Mutating a minibinder against a galactitol transporter subunit

The target is PTS galactitol transporter subunit IIC from Lacrimispora, possibly a single domain of it.

Target sequence: MKKFEYIITKPAGIHARPAGMLVKEVSVYESSITIEKNGQTADGKRLMALMSLNVNCKEKVTFIMEGTDEDMVAIKLETFCKENL

Starting binder: SRRRRQERQLEENVRLLKRSVRDDPEGADDTADAAPDLVDDLKAEGFPPDLIRRAVREWAAEIERYGGDTSLMSEARLDELLR

The two are predicted to dock like this:
Amino acid sequence: MKKFEYIITKPAGIHARPAGMLVKEVSVYESSITIEKNGQTADGKRLMALMSLNVNCKEKVTFIMEGTDEDMVAIKLETFCKENL
Amino acid sequence: SRRRRQERQLEENVRLLKRSVRDDPEGADDTADAAPDLVDDLKAEGFPPDLIRRAVREWAAEIERYGGDTSLMSEARLDELLR
């Protein structure tokens, strides 16, 4: 299992377009991806779950990865966050 | 009933979709790009095609209210996504 925290920098936070981009990114991975905010969790492969998390700019989220490719996924997701969130 | 529960769940989903447009009106054009992801998500939840079409149409209407381009959410595109 791998975890990292990220503080959202996009002014609109995680909304439909960033959430859709995130779903597309994580859907190719074998690992389970969970996003957590303040104890609430969402499956990173499910668009409506991500949007329900209601993540705004400057909020901290935790990405949780578990699977055979989790080490590679952690590196790729951190890069994705810096470029898109 | 199962159908009645699906309709209530869809109404909640539509509320979230519309709020995302209202909270980021400058991003309305870019929001339409997520329509295929919405369709895939709702199909995975087991929503029937008529409810998926309703959600997409209601989201598109909100995007248009804020000046967004919904050409990627056309009936022809929706037919392709639901095939």

All structures and effects described here are model predictions, and none has been checked by experiment.

The starting binder is the first reference. What does D37Y+E64R do to it? Predicted binding is essentially unchanged. In helix 2, binder D37 lies against target G20 and forms a salt bridge with target K24. Tyrosine gives up the charge pair and rests on target V23 and K24, so nonpolar contact may make up for the loss. Position 64, in helix 3, has no lasting target contact either way. Neither mutation is kept.

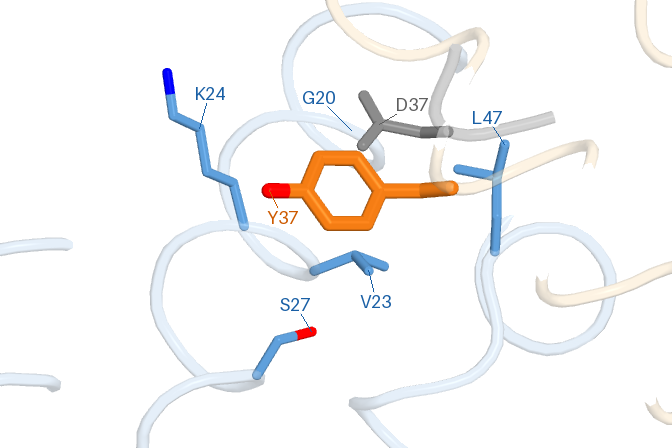
D37Y near target G20, V23 and K24, with the old side chain gray, the new one orange and target residues blue. The close-ups each come from a single predicted structure, whose polar contacts are dashed; the text counts only contacts that most of the models share.

How does L38Q+D41N, both in helix 2, compare? The predicted effect is strongly negative, and the model cannot place the binder reliably. In the reference, L38 covers target L47 and M48, while D41 pairs with target R46 and hydrogen-bonds to the backbone of all three. Glutamine makes a greasy contact polar and asparagine removes a charge; either could be responsible.

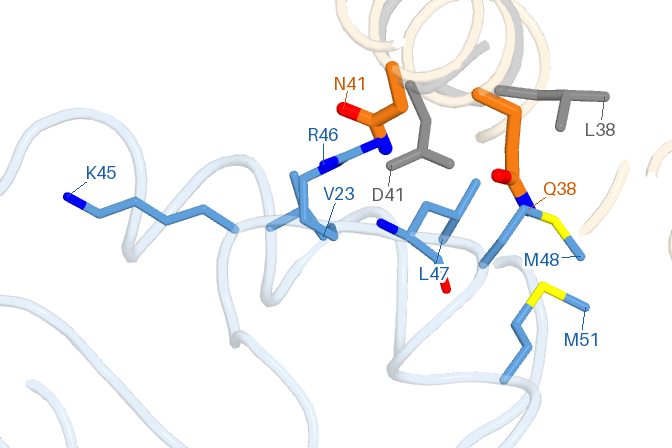
L38Q+D41N overlaid on the reference pose, near target R46, L47 and M48.

What follows from L16R in helix 1? Predicted binding is greatly reduced, and no dependable arrangement of the complex emerges. The leucine sits against target M48 and S52. A long, charged arginine is probably a poor substitute beside the methionine.

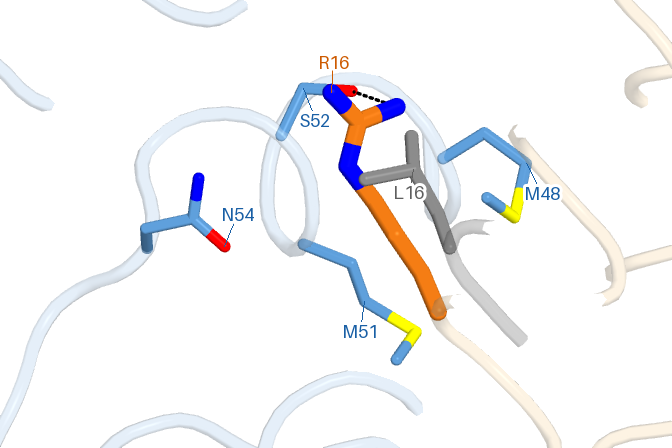
L16R near target M48, M51 and S52.

What happens with T31V in helix 2? The predicted effect is sharply negative, leaving the binder's placement uncertain. The threonine only grazes target A16 and R17, so its contacts do little to explain this. Valine has nearly the same shape but no hydroxyl, which suggests that polarity matters here.

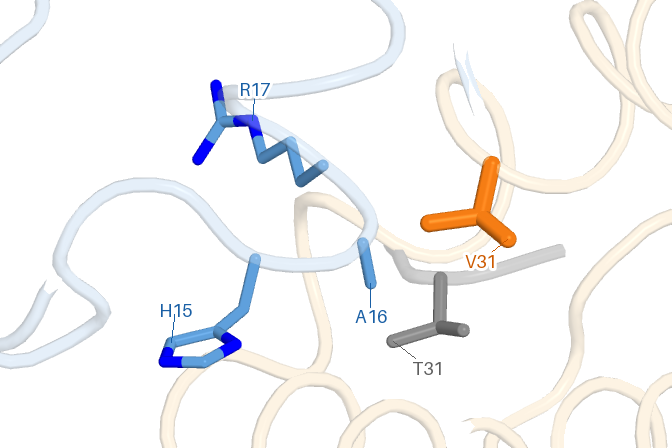
T31V near target H15, A16 and R17.

How does the binder respond to N13L+D37I? Predicted binding is reduced. In helix 1, L13 touches target M48 as the asparagine did. I37 exchanges the salt bridge for nonpolar contact with target V23, K24 and L47. Despite some gains elsewhere, binder L16 and L17 both lose touch with target M48. That disturbance may be the cost, but the trial cannot assign it to either mutation.

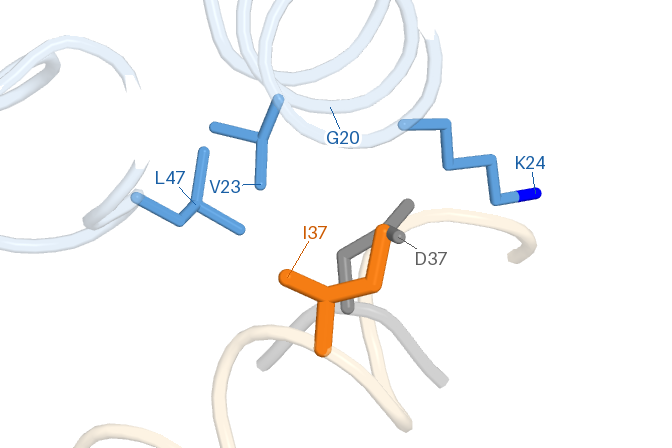
D37I near target G20, V23, K24 and L47.

What is the effect of A34K in helix 2? Predicted binding falls steeply, and the model finds no convincing way to seat the binder. The small alanine lies against target A16. Lysine would bring both length and a positive charge close to target R17, a plausible source of strain.

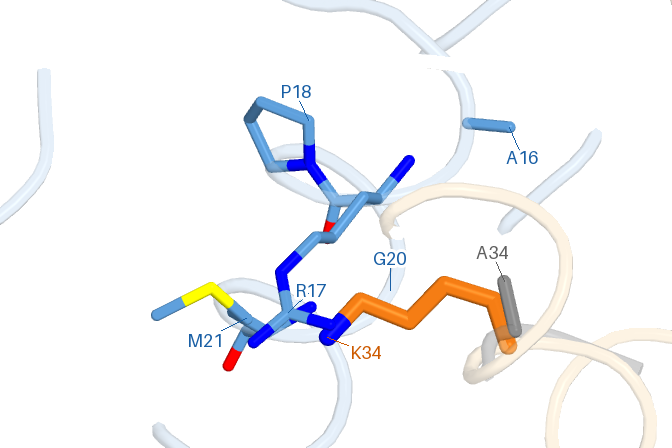
A34K overlaid on the reference pose, near target A16, R17 and G20.

What does T31E do? The predicted effect is positive. Where threonine only brushed the target, glutamate hydrogen-bonds to the backbone of target R17, and binder R19 gains a hydrogen bond to target N54. A carboxylate with longer reach seems well suited to accepting a bond from an exposed backbone NH. This design becomes the reference.

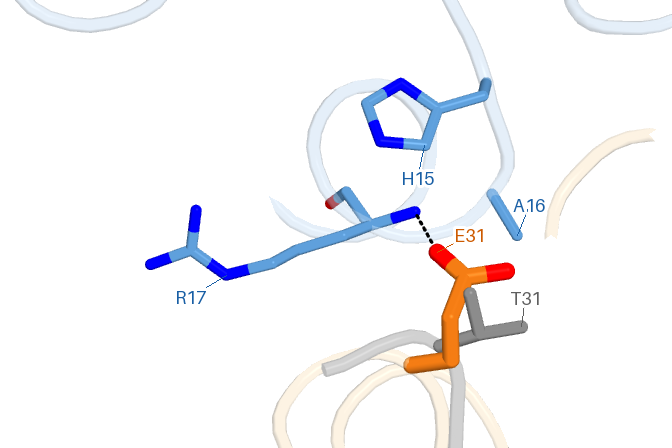
T31E near target H15, A16 and R17.

With E31 in place, how does A34L fare? Predicted binding stays about level. Alanine makes only glancing contact with target A16, G20 and L47, whereas leucine settles against A16 and G20. However, binder D37, L38 and D41 each lose a contact, perhaps offsetting the gain. There is evidently room for a larger uncharged residue, but A34 stays.

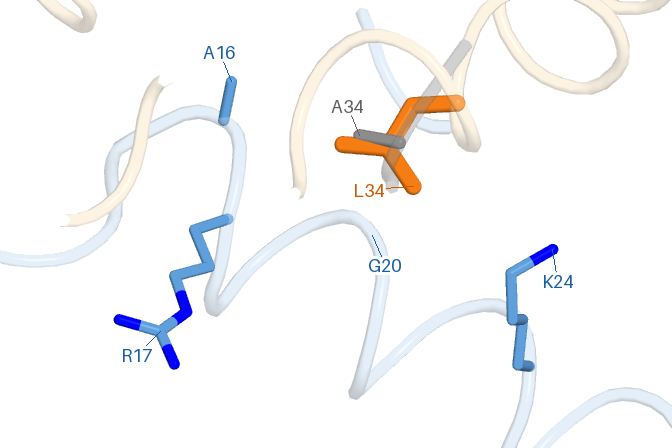
A34L near target A16, R17 and G20.

What comes of L16V+L38F? The predicted effect is strongly negative. The shorter V16 touches target M51 instead of M48 and S52. F38 retains target M48 but loses L47, and binder D41 loses its salt bridge to target R46. Both substitutes are hydrophobic, so shape appears to matter too, although their separate effects are unknown.

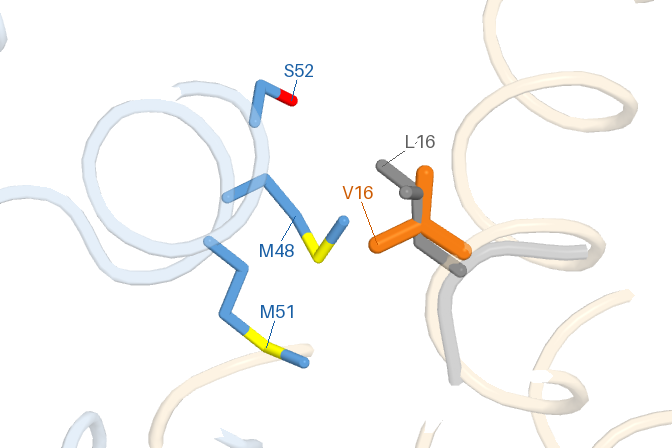
L16V near target M48, M51 and S52.

Where does D30E+R77E leave the design? Predicted binding is improved. In helix 2, E30 keeps the contact and salt bridge that aspartate makes with target R17. Position 77, in helix 4, has no persistent target contact before or after. The contacts therefore do not explain the gain, and neither mutation can be credited alone. Both enter the reference.

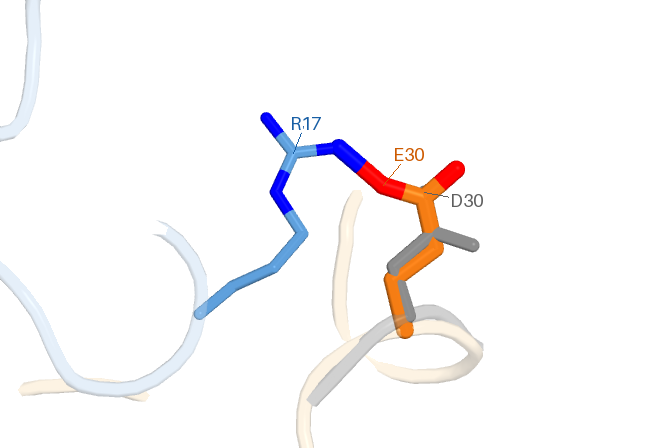
D30E beside target R17.

What about L17F+L38I? Predicted binding is much reduced, with no trustworthy model of the complex. Binder L17, in helix 1, meets target M48 and M51, while binder L38 meets M48 from helix 2 and also touches target L47. A rigid ring at one position or altered branching at the other could spoil the fit around that shared methionine.

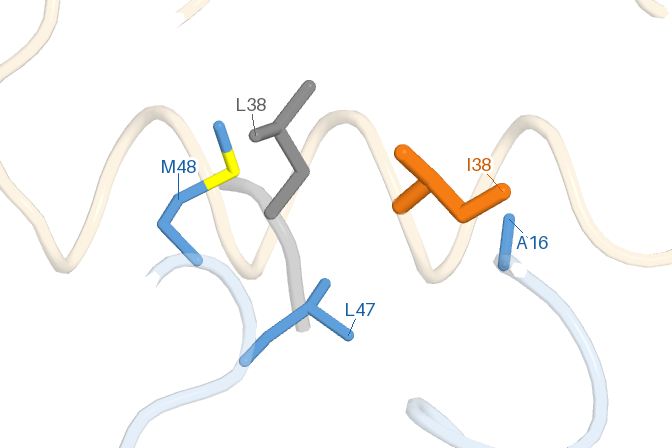
L38I near target A16, L47 and M48.

How does E31L compare with the reference? Its predicted effect is large and negative. Leucine lies against target A16 and R17, but its side chain cannot make the glutamate's hydrogen bond. Binder S20 and D24 also lose their hydrogen bonds to target A16 and H15. Nonpolar contact seems a poor replacement for this polar network.

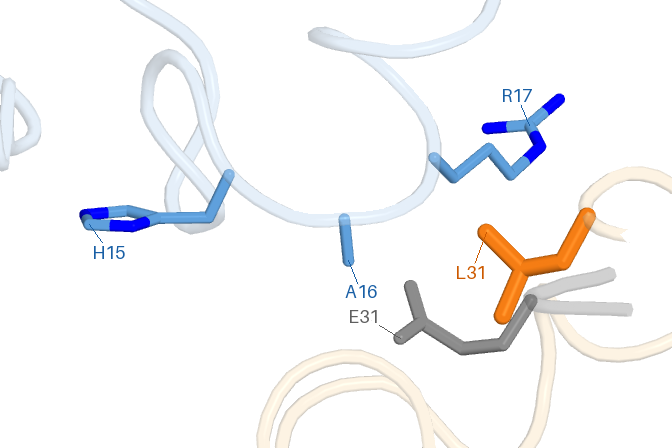
E31L near target H15, A16 and R17.

What does E45W, in helix 2, bring? Predicted binding is sharply reduced. Glutamate forms a salt bridge with target R46; tryptophan still touches the arginine but cannot balance its charge. Binder D24 also lets go of target H15, suggesting that the disturbance spreads across the interface.

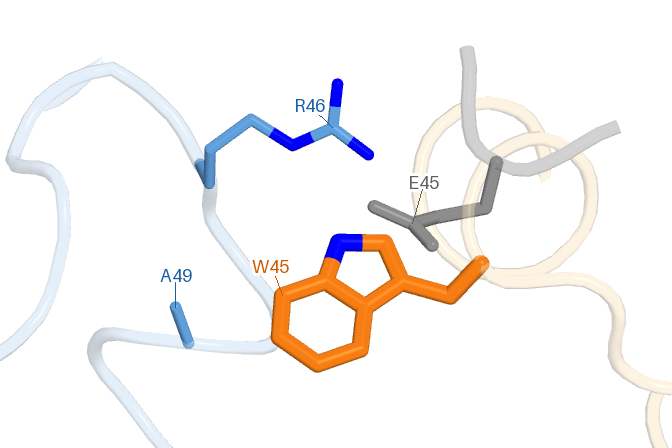
E45W near target R46 and A49.

What is the result of E31Y? The predicted effect is strongly negative. Tyrosine rests against target A16 without the hydrogen bond to the target R17 backbone, and binder R19, S20 and D24 each lose a hydrogen bond. Taken with valine and leucine, this suggests that position 31 prefers a polar side chain without much hydrophobic bulk.

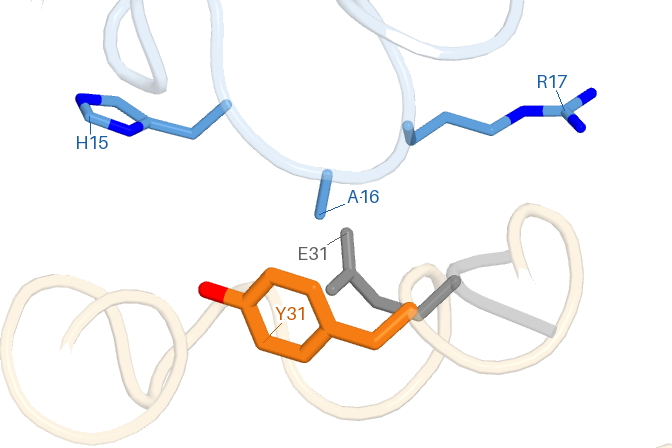
E31Y near target H15, A16 and R17.

How does the design respond to D41A? Predicted binding is greatly reduced. Aspartate pairs with target R46 and hydrogen-bonds to the backbone of target L47 and M48, where a helix begins and NH groups are likely to need partners. Alanine merely touches L47, and binder L16 and L17 lose target M48. The carboxylate probably anchors this whole region.

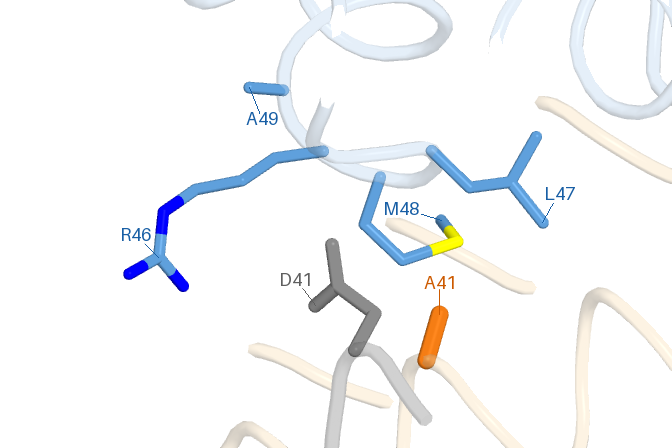
D41A near target R46, L47 and M48.

What does L38V change? The predicted effect is roughly neutral. The smaller valine keeps target L47 but no longer reaches M48. Binder A34, D37 and D41 gain contacts, while binder E30 and E31 lose their polar links to target R17. A smaller aliphatic residue thus seems tolerable, but the reference keeps leucine.

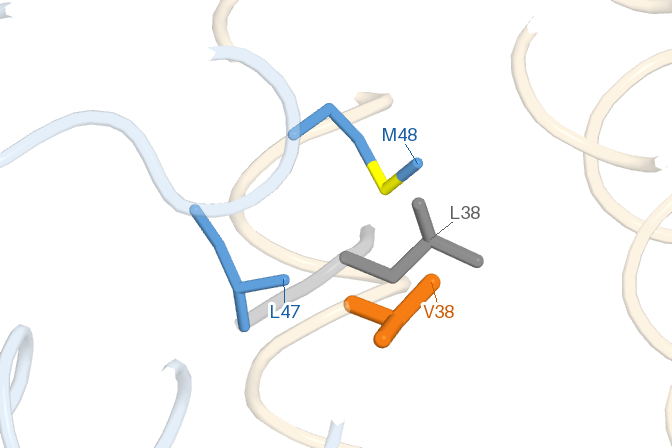
L38V near target L47 and M48.

How does D37V turn out? Predicted binding is improved. Aspartate touches target V23, K24 and L47, with a salt bridge to K24. Valine gives up the bridge, keeps all three neighbors and adds target G20. This largely nonpolar patch, which includes the lysine's hydrocarbon stem, appears to suit a compact hydrophobic residue better than a charge or a large ring. The earlier isoleucine came with N13L, so it is no clean comparison. V37 joins the reference.

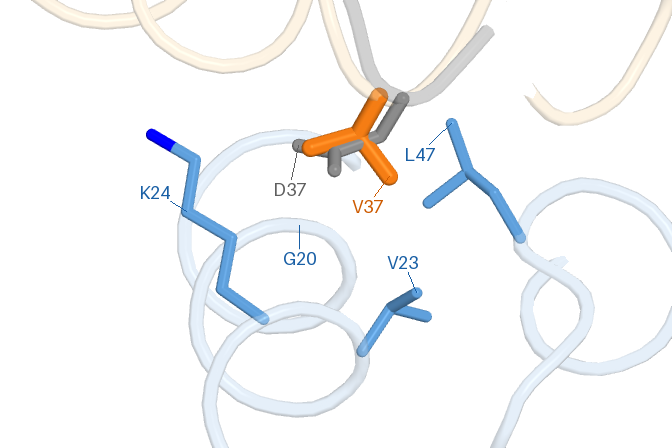
D37V near target G20, V23, K24 and L47.

What happens with L38K? The predicted effect is severely negative, and the binder has no well-defined position. Leucine sits against target L47 and M48, where lysine would probably have to bury an unpaired charge. Since valine is tolerated, keeping this site nonpolar seems to matter more than keeping every contact.

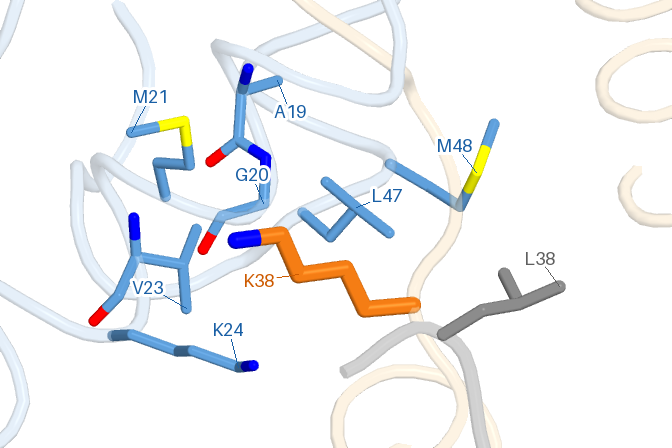
L38K overlaid on the reference pose, near target V23, L47 and M48.

The best design overall carries D30E+T31E+D37V+R77E. Its predicted binding is greatly improved over the start, and its interface is modelled with confidence.

Final binder: SRRRRQERQLEENVRLLKRSVRDDPEGADEEADAAPVLVDDLKAEGFPPDLIRRAVREWAAEIERYGGDTSLMSEAELDELLR

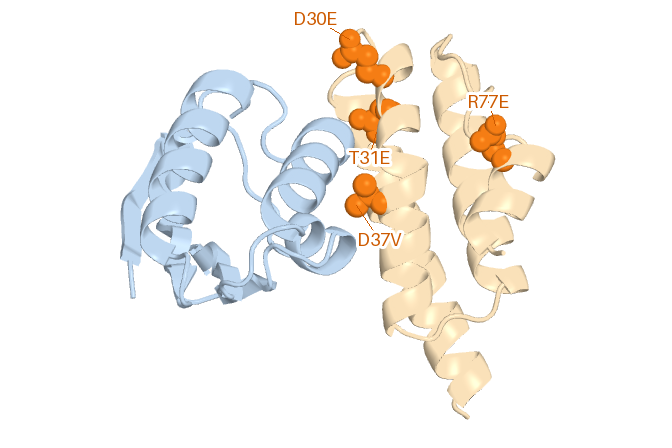
The final complex, with the target pale blue, the binder pale orange and side chains that differ from the start as orange spheres.

The predictions favor a hydrophobic core bordered by acidic residues. Binder L16, L17 and L38 surround target M48, with L38 also reaching target L47, and a compact valine at binder position 37 covers target G20, V23, K24 and L47. At one edge, binder D41 and E45 pair with target R46, and D41 also holds the neighboring backbone. At the other, binder E30 and D33 meet target R17, while binder S20 and D24 hydrogen-bond to target A16 and H15. Glutamate is the best residue tried at binder position 31, although its hydrogen bond is not a steady feature of the final model.

The predictions argue against arginine at binder position 16, lysine at 34 or 38, valine, leucine or tyrosine at 31, and giving up the carboxylate at 41 or 45. They also discourage reshaping several residues around target M48 at once, even when the replacements are hydrophobic.